The target is the cobalamin biosynthesis protein CobU from Anoxybacillus, possibly a single domain of it: MHFVSGGAFQGKRKWVNAHYSFTHTPYSWYCAYENMFPLPHDETASVVVLEGIEHWIREYFFPYTDDEKEAIMSYIYAWERWEKEKKRTVIWIGCDISQGIVPIDSHERAWRDAVGWTYQQLARICSRVDYIWCGMNEQIK

The starting binder is a 114-residue nanobody: QVQLVETGGGLVQPGGSLRLSCTASGFDFSSSIMTWYRQAPGKQRELVAVIATSNSPTNYTDSVRGRFTISRDNTKNMVYLQMNSLKPEDTAVYYCNVVDNTSWGQGTQVTVSS

Computed backbone of the complex, before any changes:
Amino acid sequence: MHFVSGGAFQGKRKWVNAHYSFTHTPYSWYCAYENMFPLPHDETASVVVLEGIEHWIREYFFPYTDDEKEAIMSYIYAWERWEKEKKRTVIWIGCDISQGIVPIDSHERAWRDAVGWTYQQLARICSRVDYIWCGMNEQIK
Amino acid sequence: QVQLVETGGGLVQPGGSLRLSCTASGFDFSSSIMTWYRQAPGKQRELVAVIATSNSPTNYTDSVRGRFTISRDNTKNMVYLQMNSLKPEDTAVYYCNVVDNTSWGQGTQVTVSS
């Protein structure tokens, strides 16, 4: 899998579109601000973009205890298995929300910590990791 | 070993209601993402509903939205599907599953006919 991270408004979506050139490849693009997290069993495309995992974590995995973390991991592994079963590609896009002042609100801190922990897992599991800033990439892995 | 047992299916008239139950064992149910699927004769199995670790975060396929309700009881390791306003096109075998499991239970038959 490929994990693409970077701050808000850094051009992550545009970079992924340019890098993969989806013109001749059937693909599905799921945005967390428009969709619930999709499941692999329903996917018929050969390339899947999963944009906004930090928002899915916020909306669906409160209160971010060990139960929710295990559920998040099971979800990531379900997509990894889907990718490995055939000639397929899974691309995760996650906003880097660790920048700036630590929130006073305990829920916002717990969410920030859960996202940070999830990104560490994605970086370990994915075969490629890129960080996007000012529309440019740095390949970290 | 994951075990999933679906119950509550039956024959019902159009506009009727059924409640399906799923008993789950062999995994940590409280940390699971649970689903209902259905398979009509000669068709592929399709997603009906999904529920995260609690009862608030749910989603549905468009054809059942507003008619079906997924819920869970983490104290009993059970998932439910309340089906209202049933239509002939809802006729299928219904299966529950956990998101990372590739094995299926026997399912429960739902038949909607006049």

The site combines a nonpolar patch (target M36, F37, L39, F61 and A71) with an acidic helical stretch (target D67, E68 and E70). The binder's CDR1 meets both, CDR2 reaches target M36, Y60 and E68, and CDR3 pairs with target R81. Framework residues Y37 and W104 rest against H41 in a target loop. Numbering is sequential along each chain and follows no antibody scheme. All structures and binding effects are computed, not measured. Each candidate is compared with its parent, the best design so far.

Taken on its own, S31A is predicted to favor binding, and this candidate becomes the parent. The CDR1 serine hydrogen-bonds to target E70. Alanine gives up that bond but still lies against target D67 and E70 and keeps the backbone hydrogen bond to target A71. The contacts do not explain the gain, although a methyl group may be cheaper to bury here than a hydroxyl.

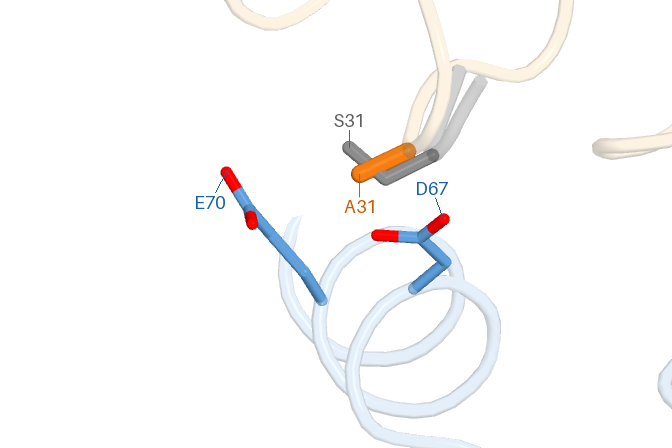
S31A beside target D67 and E70, with the old side chain in gray, the new one in orange and target residues in blue. In every panel, a dashed line is a polar contact in that particular model; the text counts only contacts that most of the models share.

With S30G/V99I, predicted binding goes down. In CDR1, glycine loses the serine's hydrogen bond to target D67. In CDR3, isoleucine meets target L39 and Y75, whereas valine touches target S74. Binder V50 gains target F37, but the backbone bond from binder A31 to target A71 disappears. The lost bonds may outweigh the added nonpolar contact, though neither swap is tested alone.

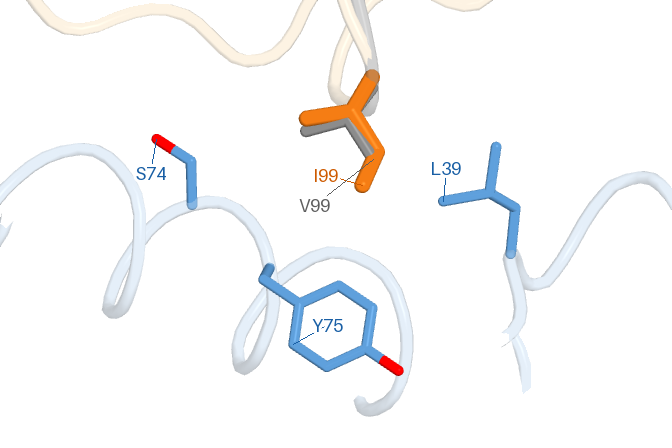
V99I with target L39, S74 and Y75.

The short version for V99A/D100E: much worse predicted binding. In the parent's CDR3, V99 touches target S74, while D100 lies against target A78 and holds target R81 through a salt bridge and a backbone hydrogen bond. The candidate cannot be placed reliably on the target. Since the charge is conserved, lost bulk at 99 or extra length at 100 may be responsible.

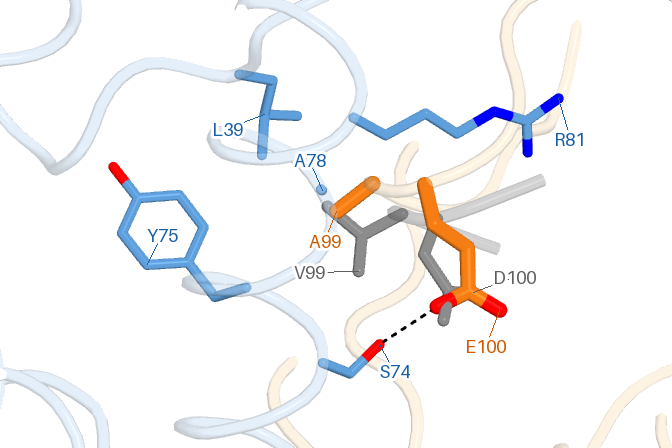
V99A/D100E with target L39, S74, Y75, A78 and R81.

Were the binder to take on I33K, the expected result would be a large loss of binding. This CDR1 isoleucine sits against target F37, F61 and A71, and the lysine candidate has no dependable bound arrangement. A likely reason is that lysine brings a charge into a nonpolar patch with nothing to compensate for the water it sheds.

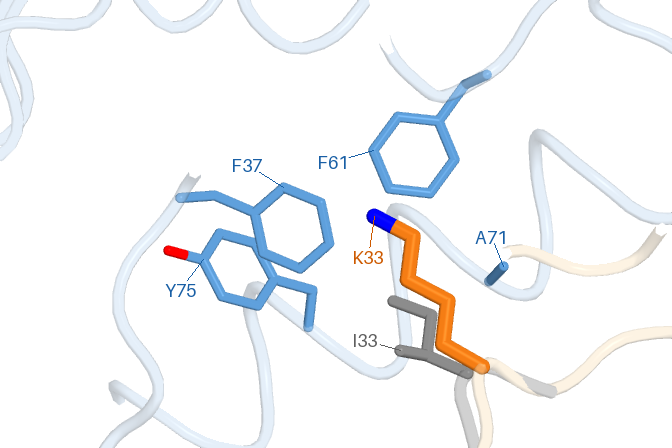
I33K laid onto the parent's pose, with target F37, F61, A71 and Y75.

By itself, T35Y appears in the prediction to disfavor binding strongly. The threonine, at the end of CDR1, only grazes target L39, and with tyrosine no convincing complex emerges. Light contact need not mean spare room: the ring may crowd the target or disturb neighboring binder residues.

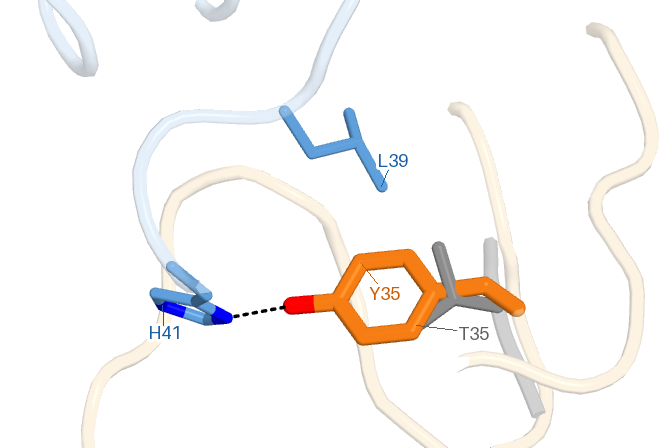
T35Y near target L39 and H41.

What happens to modelled binding with A31I is that it goes down. Isoleucine keeps contact with target E70 but loses target D67 and the backbone bond to target A71. The binder shifts, so that its Y37, L47 and V50 gain contacts on the nonpolar patch while its S30 loses the hydrogen bond to target D67. The branched side chain seems too large for the close approach that alanine allows.

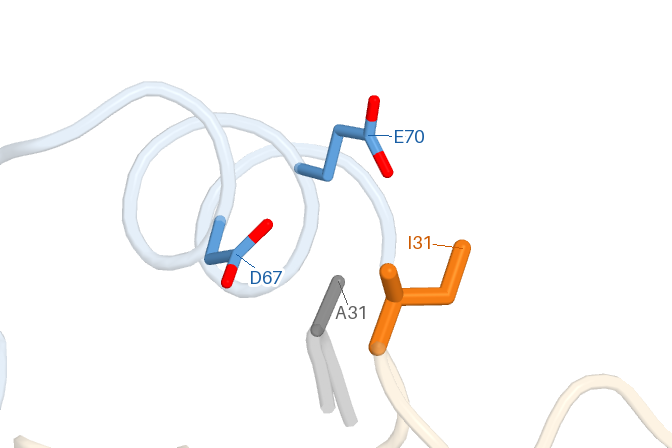
A31I beside target D67 and E70.

In brief, the prediction for T35A/D100R is much worse binding. The candidate has no trustworthy placement, so its contacts are unknown. Arginine replaces the binder's salt-bridge partner for target R81 with a like charge, which suggests repulsion. Alanine also trims the side chain near target L39, and the two effects cannot be separated.

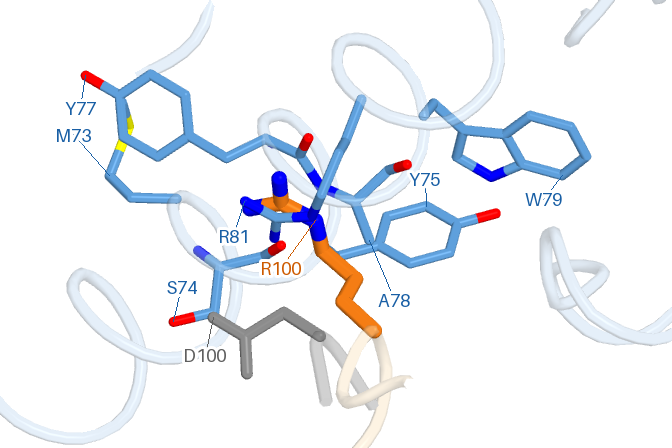
D100R laid onto the parent's pose, with target residues including S74, Y75, A78 and R81.

Were the binder to adopt I33Y, the predicted result would be a severe loss of binding. Tyrosine might seem a match for target F37 and F61, yet no reliable complex replaces the one that isoleucine supports. Together with I33K, this suggests that the position needs a compact, nonpolar side chain.

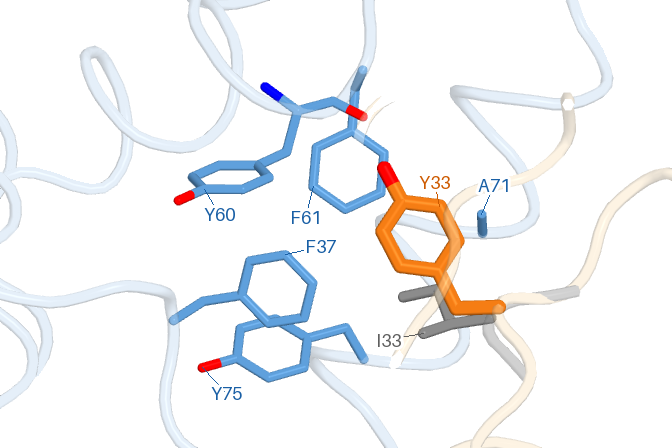
I33Y laid onto the parent's pose, with target F37, Y60, F61, A71 and Y75.

Taken alone, P57R is computed to favor binding, and it joins S31A in the parent. The CDR2 proline touches target Y60. Arginine keeps that contact, adds target F62 and hydrogen-bonds to the backbone of target E59. Elsewhere, binder Y37 bonds to target H41, and binder L47 and V50 reach target M36 and F37, respectively. Binder S30 loses its bond to target D67, and binder D100 its salt bridge to target R81. The gain could come from arginine itself or from releasing proline's constraint on the backbone.

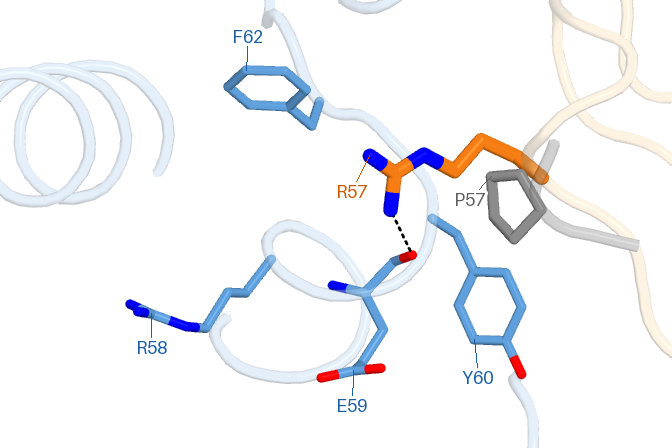
P57R with target R58, E59, Y60 and F62.

With T53D/R57Q, predicted binding drops sharply. In the parent's CDR2, T53 hydrogen-bonds to target E68 and R57 engages target E59, Y60 and F62, whereas the candidate finds no well-defined position. The swaps add a negative charge and remove a positive one beside an acidic surface, so repulsion is a plausible cause.

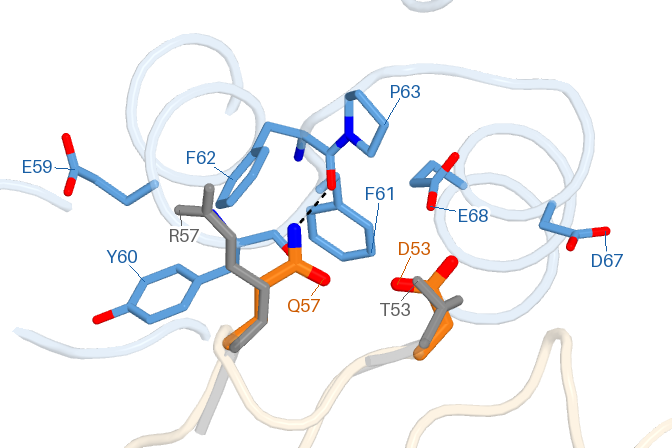
T53D/R57Q with target residues including E59, Y60, F62, D67 and E68.

The short version for R57T: likely no change in predicted binding, so the parent keeps arginine. Threonine retains only the contact with target Y60. The links from binder S30 to target D67 and from binder D100 to target R81 return, while some contacts with target H41 and M36 go. Because threonine does about as well without arginine's reach, the earlier gain may owe more to removing proline.

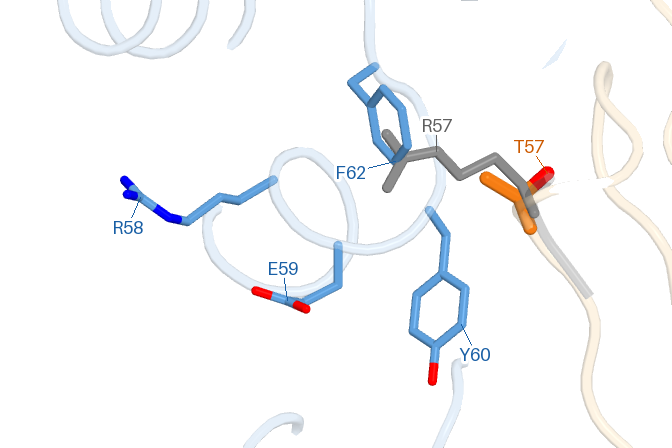
R57T with target R58, E59, Y60 and F62.

Were the binder to take on N101R/T102D, the modelled result would be a large loss of binding. In CDR3, N101 makes a backbone hydrogen bond to target H41, and T102 just brushes target R81 and E85. The new arginine sits near the like charge of target R81, and the aspartate finds no lasting partner. Binder N97 and V98 also lose hold of target H41. Repulsion and a loosened grip on that histidine may both contribute, despite new contacts from binder R57 and D100.

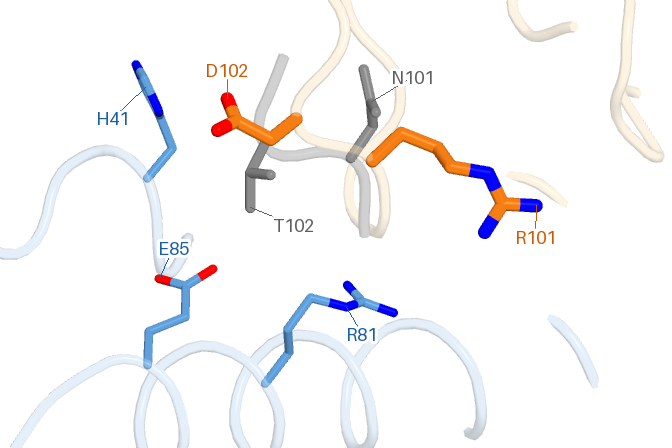
N101R/T102D with target H41, R81 and E85.

Taken as a pair, D28N/A52I is predicted to favor binding strongly, and both swaps pass into the parent. In CDR1, D28 lies near the like charges of target D67 and E70, whereas neutral asparagine hydrogen-bonds to E70. In CDR2, A52 scarcely reaches target Y60, whereas isoleucine settles against target F37 and F61. Binder S54 takes over from T53 in bonding to target E68, binder N55 bonds to the backbone of target Y60, and binder A31 loses its backbone bond to target A71. Charge relief and fuller nonpolar packing are both plausible, but their shares are unknown.

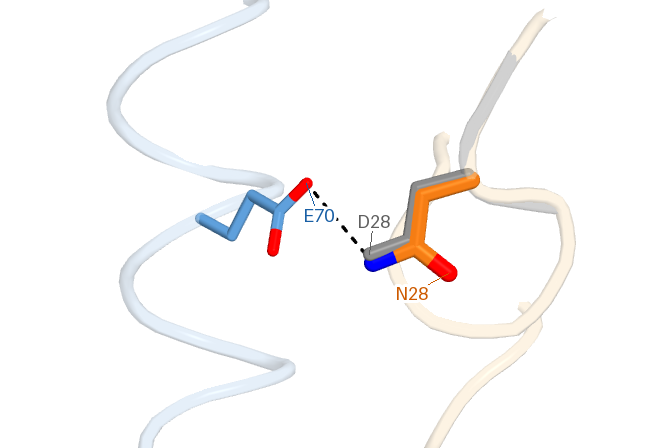
D28N beside target E70.

With D100S, computed binding stays put, and the parent is retained. Serine keeps the backbone hydrogen bond to target R81 but loses contact with target A78, and binder V99 loses a backbone bond to target H41. The aspartate's salt bridge is already absent from this parent, which may explain why its charge is dispensable here.

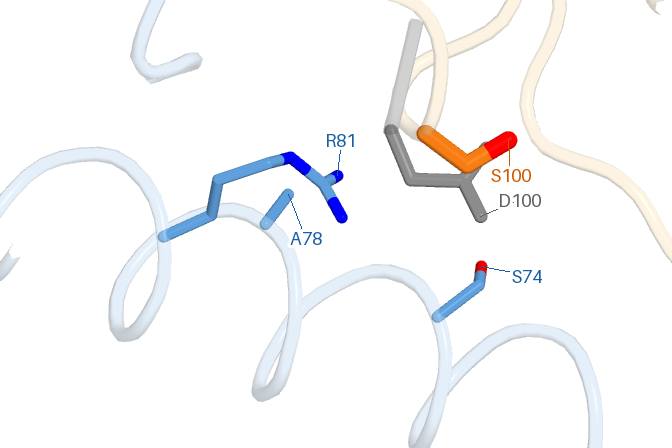
D100S with target S74, A78 and R81.

In short, A31K is expected to bind much worse. Lysine touches target D67 and E70 as alanine does, but forms no salt bridge with either. Binder N28 loses its hold on target E70, and binder I33 loses target Y75. As with A31I, size seems to be the problem, and a complementary charge does not make up for it.

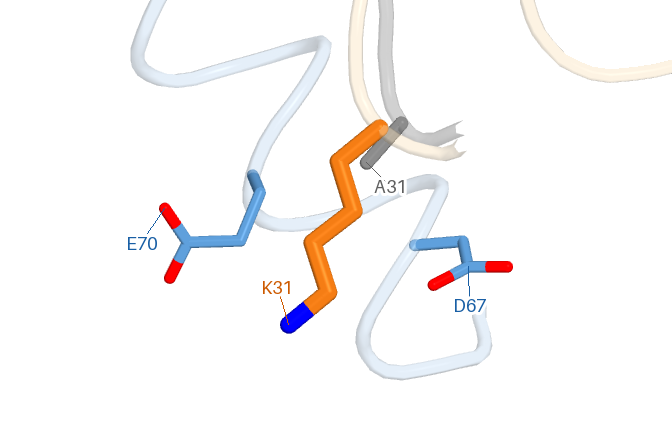
A31K beside target D67 and E70.

Were the binder to carry N59S, the predicted result would be essentially no change in binding, and the swap is not kept. The CDR2 asparagine rests on target M36 and hydrogen-bonds to target Y60. Serine preserves only the first of these, suggesting that the hydrogen bond adds little.

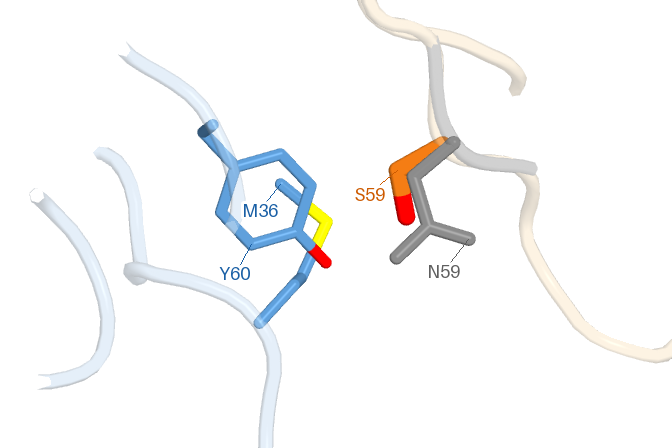
N59S with target M36 and Y60.

On its own, T102F appears binding-neutral in the prediction, so the parent stands. The CDR3 threonine is at the edge of contact with target R81 and E85, while phenylalanine lies against target P40, A78, R81 and W82. The contacts do not explain why this added packing brings no benefit.

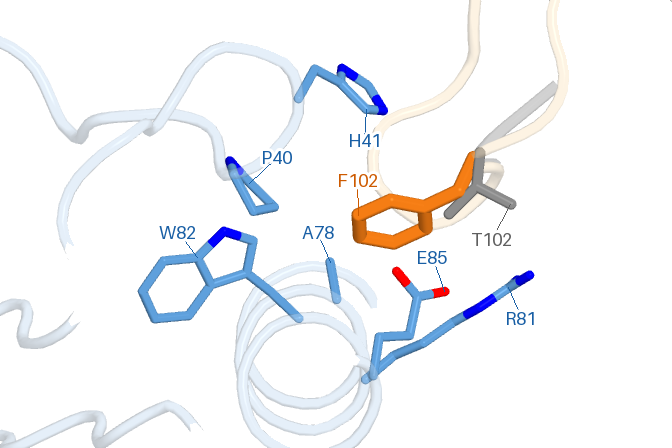
T102F with target P40, H41, A78, R81, W82 and E85.

What happens to predicted binding with N55D is that it goes down. The CDR2 asparagine hydrogen-bonds to the backbone of target Y60 and F62, whereas aspartate holds no stable contact. Binder S30 and A31 regain earlier bonds, but binder Y37 loses its bond to target H41 and binder I33 leaves target Y75. An amide can donate hydrogen bonds to backbone carbonyls and a carboxylate cannot, which probably contributes to the loss.

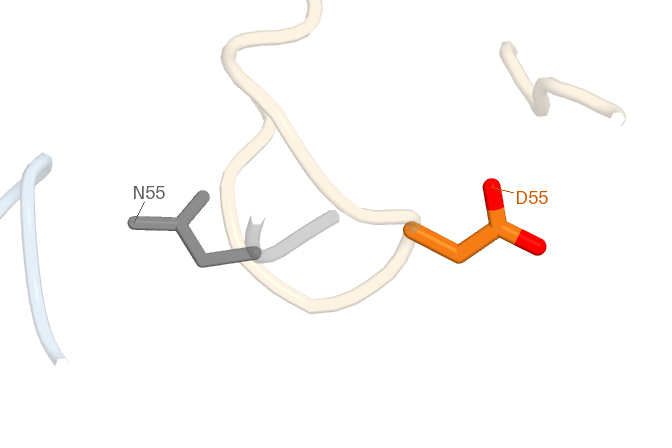
N55D with the parent laid onto the candidate's pose, and no target residue near enough to be drawn.

The best design carries D28N/S31A/A52I/P57R, has a confidently modelled interface and is predicted to bind far better than the start. Its sequence is: QVQLVETGGGLVQPGGSLRLSCTASGFNFSASIMTWYRQAPGKQRELVAVIITSNSRTNYTDSVRGRFTISRDNTKNMVYLQMNSLKPEDTAVYYCNVVDNTSWGQGTQVTVSS

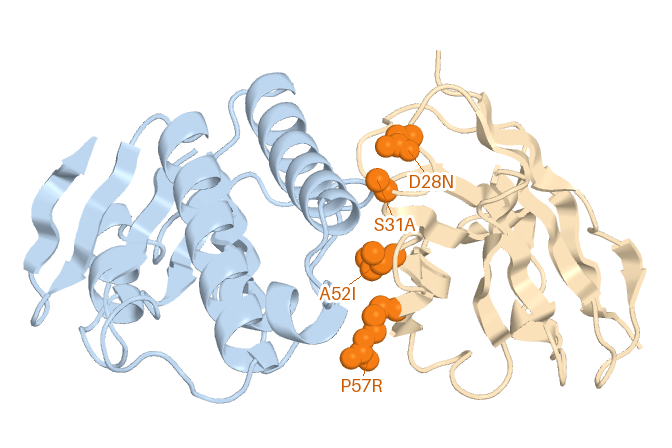
The whole final complex, with the target in pale blue, the binder in pale orange and the side chains that differ from the start as orange spheres.

The predictions favor a binder that covers target F37 and F61 with aliphatic side chains, here I33 and I52, with V50 alongside. Facing the acidic helix, they favor a small alanine at 31 and a neutral hydrogen-bond donor at 28, although N28 and I52 are supported only as a pair. In CDR2, they favor asparagine at 55 to bond with the target backbone, and arginine or threonine over proline at 57. Target H41 is held by binder Y37, N97, W104 and backbone bonds from CDR3, an arrangement that seems worth preserving. Binder positions 59 and 100 tolerate serine, and 102 tolerates phenylalanine, without gain.

The predictions disfavor bulk at binder positions 31 and 35, lysine or tyrosine at 33, and aspartate at 55. Less certainly, because the evidence comes from paired swaps, they also disfavor acids facing target D67, E68 and E70, and arginine near target R81. Overall, they reward side chains that fit the available space and avoid like charges more consistently than they reward extra contacts.